Designing an antibody Fv against a RelE/ParE family toxin

The target is a type II toxin-antitoxin system RelE/ParE family toxin from a Gammaproteobacteria bacterium.

Target sequence (residues written without a prefix): MSVEWEPSATAELVEHVVDYAERYDPVVAYRIYDDVRERAEILDDQPRLGRPGRVRGTREFVVTGTPFILVYQVESSTVRMLRVLHGHQQWPSD

Starting Fv (H: marks heavy-chain residues and L: light-chain residues, each chain numbered sequentially): VH: QVQLVESGGGVVQPGRSLRLSCAASGFTFSYYEMHWVRQTPDRGLEWVAIIWGGGGDKFYADSVKGRFTISRDNYKNTLYLQMNSLRAEDTAVYFCAREEPDYGFNFLIGYWGQGTLVTVSS VL: DIQMTQSPSTLSASVGDRVTITCRASQSILKYLAWYQQKPGKAPKLLIYKAKNLHTGVPSRFSGSGSGTEFTLTISGLQPDDFVTYYCLQDIVLYTFGQGTKVEIK

Co-folded model of the target and the binder:
Amino acid sequence: MSVEWEPSATAELVEHVVDYAERYDPVVAYRIYDDVRERAEILDDQPRLGRPGRVRGTREFVVTGTPFILVYQVESSTVRMLRVLHGHQQWPSD
Amino acid sequence: QVQLVESGGGVVQPGRSLRLSCAASGFTFSYYEMHWVRQTPDRGLEWVAIIWGGGGDKFYADSVKGRFTISRDNYKNTLYLQMNSLRAEDTAVYFCAREEPDYGFNFLIGYWGQGTLVTVSS
Amino acid sequence: DIQMTQSPSTLSASVGDRVTITCRASQSILKYLAWYQQKPGKAPKLLIYKAKNLHTGVPSRFSGSGSGTEFTLTISGLQPDDFVTYYCLQDIVLYTFGQGTKVEIK
Repeated sequence: MSVEWEPSATAELVEHVVDYAERYDPVVAYRIYDDVRERAEILDDQPRLGRPGRVRGTREFVVTGTPFILVYQVESSTVRMLRVLHGHQQWPSD
Repeated sequence: QVQLVESGGGVVQPGRSLRLSCAASGFTFSYYEMHWVRQTPDRGLEWVAIIWGGGGDKFYADSVKGRFTISRDNYKNTLYLQMNSLRAEDTAVYFCAREEPDYGFNFLIGYWGQGTLVTVSS
Repeated sequence: DIQMTQSPSTLSASVGDRVTITCRASQSILKYLAWYQQKPGKAPKLLIYKAKNLHTGVPSRFSGSGSGTEFTLTISGLQPDDFVTYYCLQDIVLYTFGQGTKVEIK
């Protein structure tokens, strides 16, 4: 399978990383961005590692070492990243 | 230098509660993810929980989810673990730990305190 | 959940020996495996991260290898301080430690 990121998911990841960079260290923030995307590649081979999501038809994968949760869906040949949430972010109601 | 000092351990009966504290010094506490990890002689090390630097985002091992709450006070530079509905299986030395400080991208449990013993028994 | 199994549970060896400790994951964890050393009465100390990278200050006699489900820690030329306990840790799906391997002097 391939892992593909919706523009909205990429934008949310960037937003979270920018918030981190503003408070801490920009170099660390860029490395977090790359590492989150690299870690998500495990879903290529193991798309069911995430738990059933809050929204029917989605799954949620906790990115270890971060407060980030990847919301994705499994298609026939693609794992599609839909959202990047914080662990306490209310969704879908926000 | 970096110090992490756990306290609040003790002997408690099953079903009771206990609150652990970890006093942090020697670094900017709010910048770092913090962990609790526990250890027993027969089961070894078990990761328990993580909290993000801002204090809102938290994740737990399945074995403690719903019973334990990790929290932090960034003004007091203190990490907490509220342990409710304690079971005999929760008997362990509890360590607080900081994410590896070098580059952040390692997502590793790097600096550890010396631990505090919690014994849950009748 | 990902289960981590170390082997052997206990290993007897002599100073100067080359030893290998194995860690197996119940499913692929890619390269996201760390090795820790723990001396009695002390907190664990990071040795290796991302399967093969030595943490700062770790002696070169320690090396790691593997990917997917099978990983090894190798100690070439055991020293007296190396007769302690070693843990692997997967860090791709939260955190799971192996049960530990105690290295004892023969």

Every structure and binding effect described here is predicted by computation, not measured.

1. Problem: H:W52 in CDR-H2 rests against the target's loop residues T66 and P67. What does H:W52Y do? Solution: Predicted binding is improved, and this variant becomes the working design. Tyrosine keeps both contacts, adds Y20 and G65, and hydrogen-bonds to the backbone of G65 and T66. Its hydroxyl probably suits this exposed backbone.

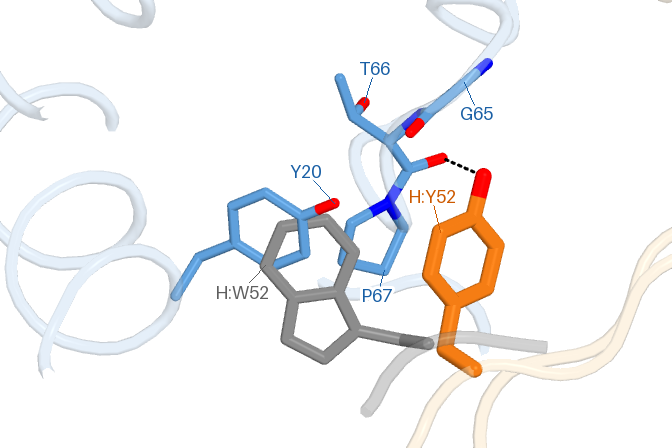
H:W52Y near Y20, G65, T66 and P67, with the old side chain gray, the new one orange and target residues blue. The close-ups each come from a single predicted structure, whose polar contacts are dashed; the discussion ignores those that don't recur across predictions.

2. Problem: L:Y32 in CDR-L1 hydrogen-bonds to E38 and lies against R39, while L:Y95 in CDR-L3 touches T64. How does L:Y32E+L:Y95F fare? Solution: Predicted binding is greatly reduced, with no reliable model of the complex. Glutamate may be repelled by D35 and E38, though the second mutation could also contribute.

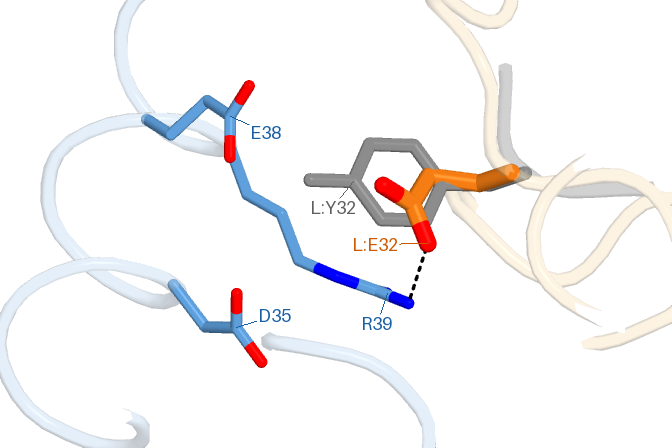
L:Y32E beside D35, E38 and R39.

3. Problem: The backbone of L:S28 in CDR-L1 hydrogen-bonds to Q46. What follows from L:S28G+L:Y32K, which also puts a positive charge near E38 and R39? Solution: Predicted binding is sharply reduced, and the Fv cannot be placed confidently. Lysine may be repelled by R39, or glycine may loosen the loop.

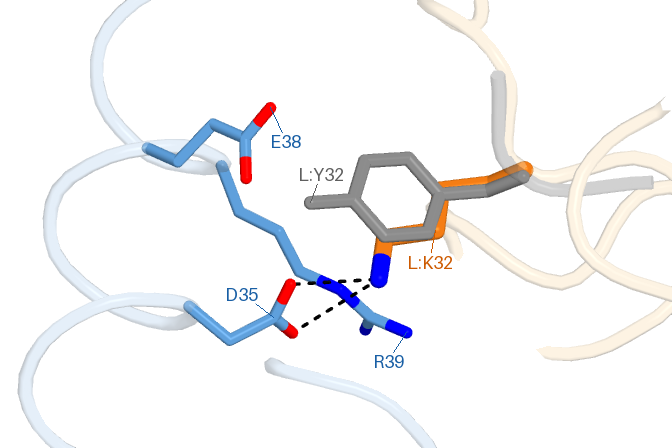
L:Y32K beside D35, E38 and R39.

4. Problem: What about L:Y32Q alone, a neutral replacement for the tyrosine contacting E38 and R39? Solution: Predicted binding is reduced, and the pose is uncertain. Charge cannot be the whole story here. In this design, glutamine apparently cannot replace the ring's fit against the helix.

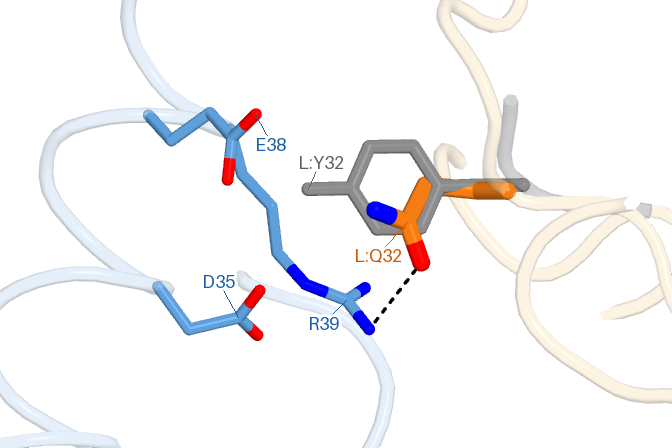
L:Y32Q next to D35, E38 and R39.

5. Problem: H:Y52 contacts Y20 and G65 through P67, and its CDR-H2 neighbor H:G56 grazes H88. What happens with H:Y52N+H:G56L? Solution: The pair reduces predicted binding and gives no dependable pose. Asparagine offers little nonpolar surface for P67, and leucine may strain a glycine-rich turn.

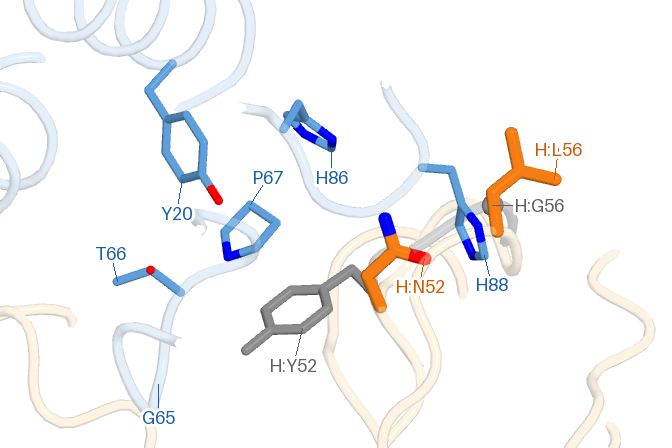
H:Y52N+H:G56L with Y20, G65, T66, P67, H86 and H88.

6. Problem: H:F59 in CDR-H2 covers V62, P67, I69 and G87, while H:F107 in CDR-H3 meets Y20, I32, G65 and T66. What is the effect of H:F59L+H:F107D? Solution: Predicted binding is greatly reduced, with no convincing complex. Two rings disappear, and burying aspartate beside Y20 and I32 is probably costly.

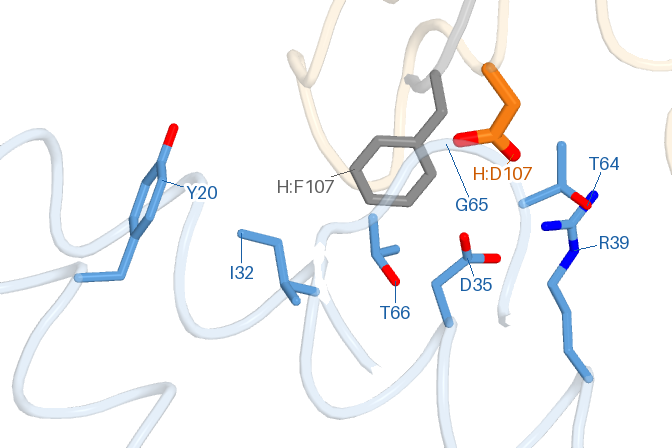
H:F107D among Y20, I32, D35, R39, T64, G65 and T66.

7. Problem: H:Y31 in CDR-H1 touches R23 and bonds to it through its backbone, H:G56 skims H88, and the backbone of L:D91 in CDR-L3 bonds to R39. How does H:Y31S+H:G56P+L:D91Y do? Solution: Predicted binding is reduced, and no pose is trustworthy. Lost packing, a stiffened turn or crowding near R39 could each be responsible.

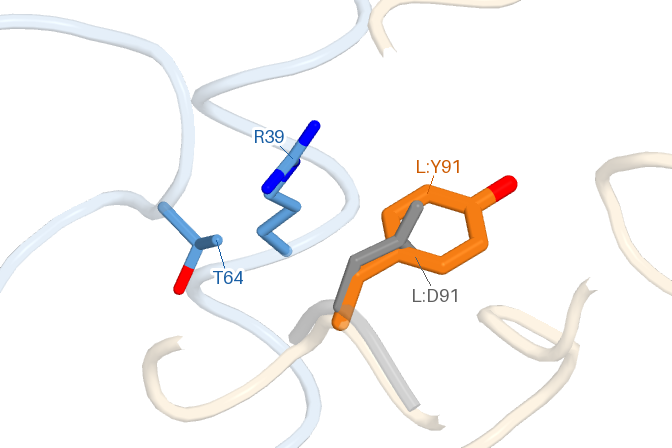
L:D91Y near R39 and T64.

8. Problem: H:Y52 bonds to the backbone of G65 and T66. L:V93 in CDR-L3 touches L49 and F61, and its backbone bonds to T64. What does H:Y52I+L:V93N do? Solution: Predicted binding is improved, so both mutations enter the working design. H:I52 retains only P67 and L:N93 only L49, while H:F105 picks up I32 as H:F107 loses it. These thinner contacts do not explain the gain.

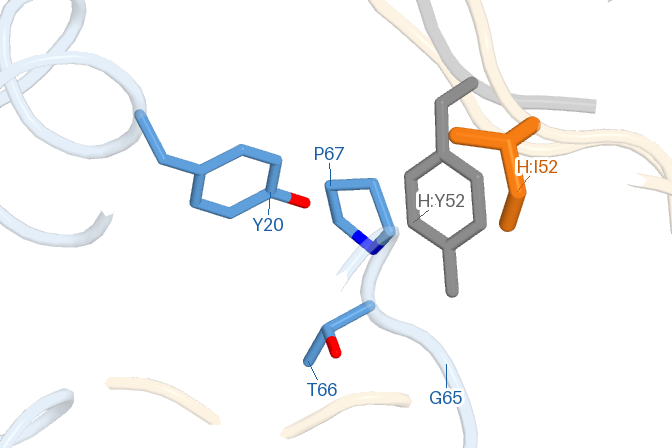
H:Y52I with Y20, G65, T66 and P67.

9. Problem: H:D57 in CDR-H2 lies against G87. L:I92 in CDR-L3 contacts R39 and I42, with a backbone bond to T64. What comes of H:D57T+L:I92L? Solution: Predicted binding is strongly reduced, leaving the pose unresolved. The old contacts offer no clear reason for such a cost from modest changes.

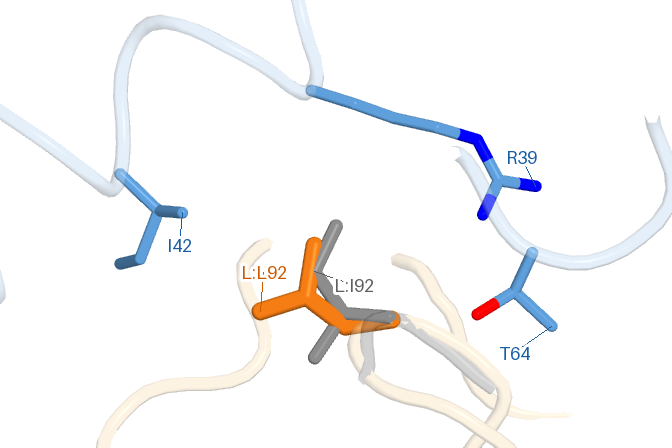
L:I92L near R39, I42 and T64.

10. Problem: H:I52 touches P67, H:Y103 in CDR-H3 brushes R31, and L:I92 sits against R39 and I42. What about H:I52Y+H:Y103I+L:I92L? Solution: This variant improves predicted binding and becomes the working design. H:Y52 now contacts P67, I69, G87 and H88, a different set than before. L:L92 extends to L49 and F61, and its backbone bonds to R39, while H:I103 only skims V28 and R31. Broader nonpolar packing may help, but no mutation is isolated.

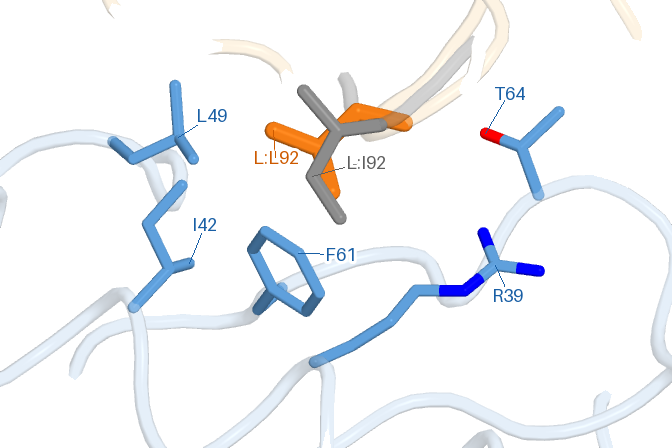
L:I92L with R39, I42, L49, F61 and T64.

11. Problem: H:Y52 spans P67 to H88, L:D91 touches T64, and L:L92 covers I42, L49 and F61; both light-chain backbones bond to R39. How does H:Y52T+L:D91T+L:L92T fare? Solution: Predicted binding is greatly reduced, without a credible pose. Small, polar threonines probably leave both nonpolar patches underfilled.

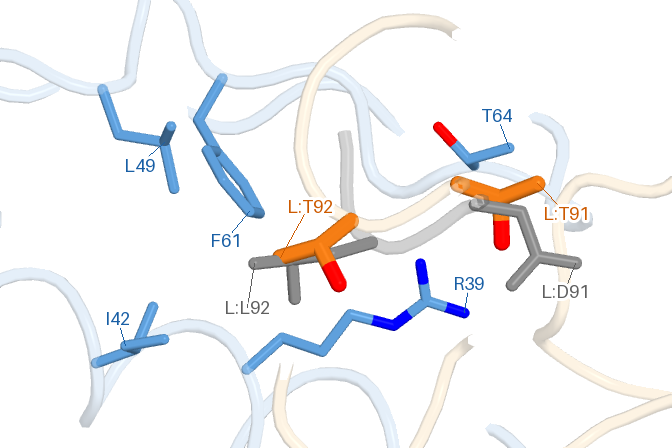
L:L92T+L:D91T, laid onto the earlier design's pose, with R39, I42, L49, F61 and T64.

12. Problem: H:G54 in CDR-H2 grazes H88, H:F59 rests on V62 and I69, and L:Y95 meets T64. What does H:G54H+H:F59V+L:Y95L do? Solution: Predicted binding is sharply reduced, and the placement is unreliable. Two rings give way to smaller side chains while the turn gains bulk, and any of these could spoil the fit.

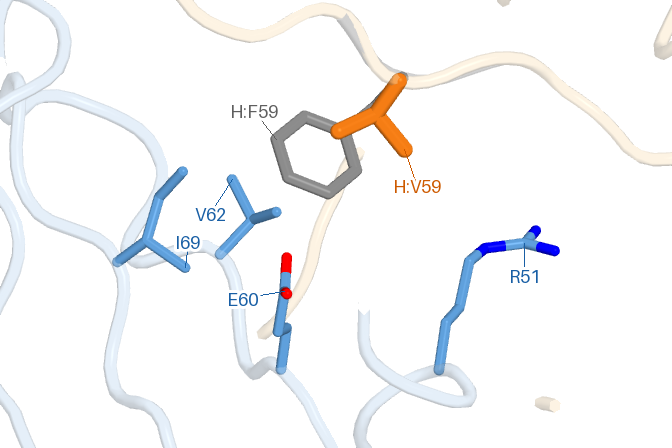
H:F59V near R51, E60, V62 and I69.

13. Problem: H:D57 now forms a salt bridge with R54 and touches I69 and G87. L:Y32 bonds to D35 and lies against D35 and R39. What follows from H:D57T+L:Y32N? Solution: Predicted binding is improved, and the working design takes both. H:T57 packs against R54 and hydrogen-bonds to it and to the G87 backbone, plausibly compensating for the salt bridge. L:N32 makes little contact, while L:L30 gains E38, so the ring is dispensable in this setting. H:D57T and L:I92L, unfavorable together in variant 9, now coexist, suggesting that their surroundings matter.

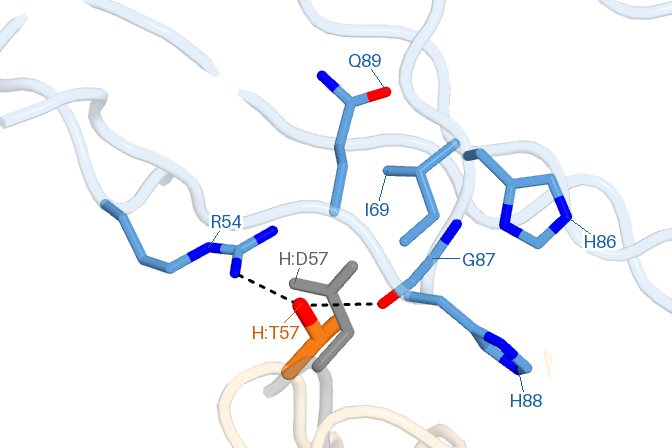
H:D57T with R54, I69, H86, G87, H88 and Q89.

14. Problem: H:Y52 sits among P67, I69, G87 and H88, and L:S28 lightly touches I42 and Q46. What happens with H:Y52W+L:S28R? Solution: Predicted binding is greatly reduced, with no secure pose. Tryptophan fitted the starting design but may crowd this shifted site, or arginine may be too bulky beside the helix.

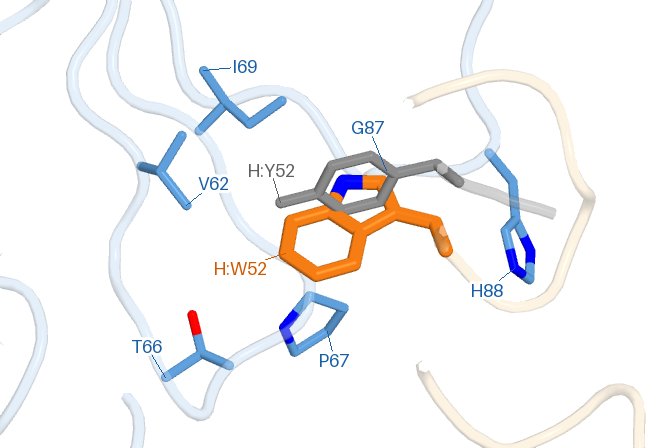
H:Y52W among V62, T66, P67, I69, G87 and H88.

15. Problem: H:N106 in CDR-H3 touches G65 and bonds to it backbone to backbone. L:Q27 in CDR-L1 hydrogen-bonds to Q46. How does H:N106Y+L:Q27V do? Solution: Predicted binding is improved, giving a new working design. H:Y106 lies on G65 and T66 and reaches D35 with a hydrogen bond, while L:V27 keeps only packing with Q46. H:F105 shifts from R31 to Y24 and V28. The CDR-H3 contacts may outweigh the loss of a salt bridge between L:K31 and E38.

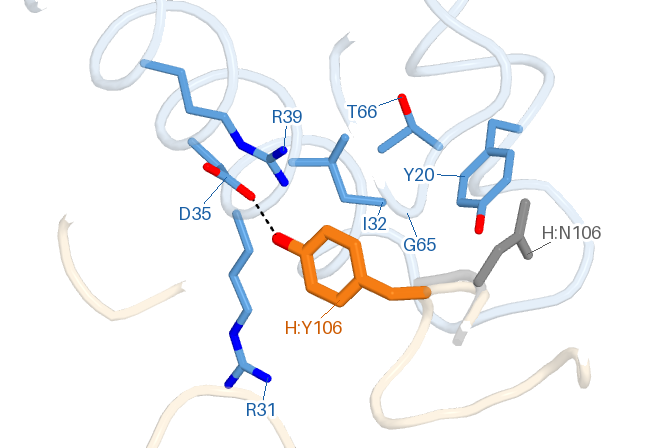
H:N106Y with Y20, R31, I32, D35, R39, G65 and T66.

16. Problem: H:F59 contacts R51, E60, V62 and I69. H:F105 in CDR-H3 rests on Y24 and V28, its backbone bonding to Y20. What does H:F59L+H:F105I do? Solution: It reduces predicted binding. H:L59 just grazes V62, and H:I105 only brushes Y20, V28, R31 and I32. Both remain hydrophobic but seem to lack the breadth of the rings.

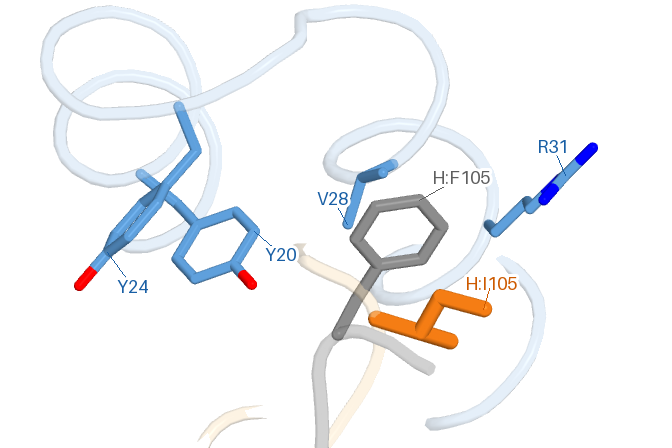
H:F105I near Y20, Y24, V28 and R31.

17. Problem: H:F105 covers Y24 and V28, while L:N93 touches F61 and bonds to the backbone of L49 and V62. What comes of H:F105G+L:N93E? Solution: Predicted binding is strongly reduced, and the pose is in doubt. Glycine removes the ring's packing, and glutamate cannot donate hydrogen bonds to backbone carbonyls as asparagine can. Either could matter.

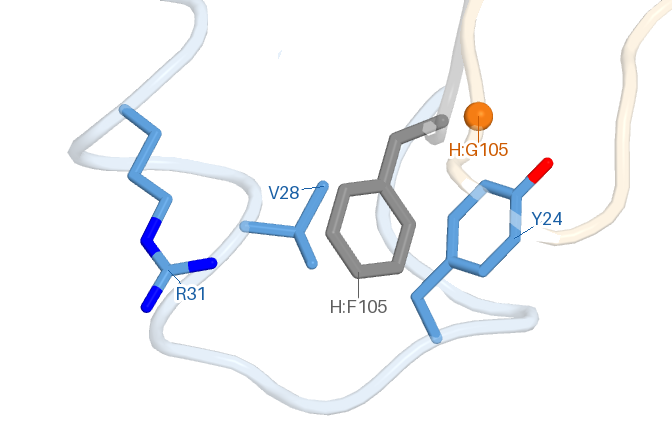
H:F105G, laid onto the earlier design's pose, with Y24, V28 and R31.

The best design is variant 15, with a confidently modelled interface and predicted binding greatly improved over the start. It carries H:W52Y+H:D57T+H:Y103I+H:N106Y+L:Q27V+L:Y32N+L:I92L+L:V93N.

Its sequence: VH: QVQLVESGGGVVQPGRSLRLSCAASGFTFSYYEMHWVRQTPDRGLEWVAIIYGGGGTKFYADSVKGRFTISRDNYKNTLYLQMNSLRAEDTAVYFCAREEPDIGFYFLIGYWGQGTLVTVSS VL: DIQMTQSPSTLSASVGDRVTITCRASVSILKNLAWYQQKPGKAPKLLIYKAKNLHTGVPSRFSGSGSGTEFTLTISGLQPDDFVTYYCLQDLNLYTFGQGTKVEIK

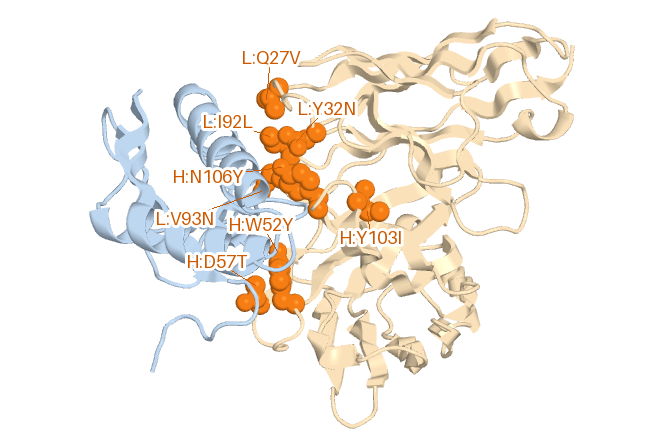
The final complex, with the target pale blue, the Fv pale orange and side chains that differ from the start as orange spheres.

For this target, the predictions favor broad aromatic contacts: H:Y52 on P67 and H88, H:F59 on V62 and I69, H:F105 on Y24 and V28, H:Y106 and H:F107 along G65, and L:Y95 on T64. Position H:52 is somewhat flexible, since isoleucine also served. They favor leucine at L:92 against I42 and F61, and neutral hydrogen-bonding groups at H:57, for R54 and G87, and at L:93, for the backbone of L49 and V62.

The predictions disfavor shrinking the rings at H:59 and H:105, putting a charge at H:107, L:32 or L:93, and replacing the glycines at H:54 and H:56. Most of this evidence comes from combined mutations, and the same mutation can fare differently as its neighbors change.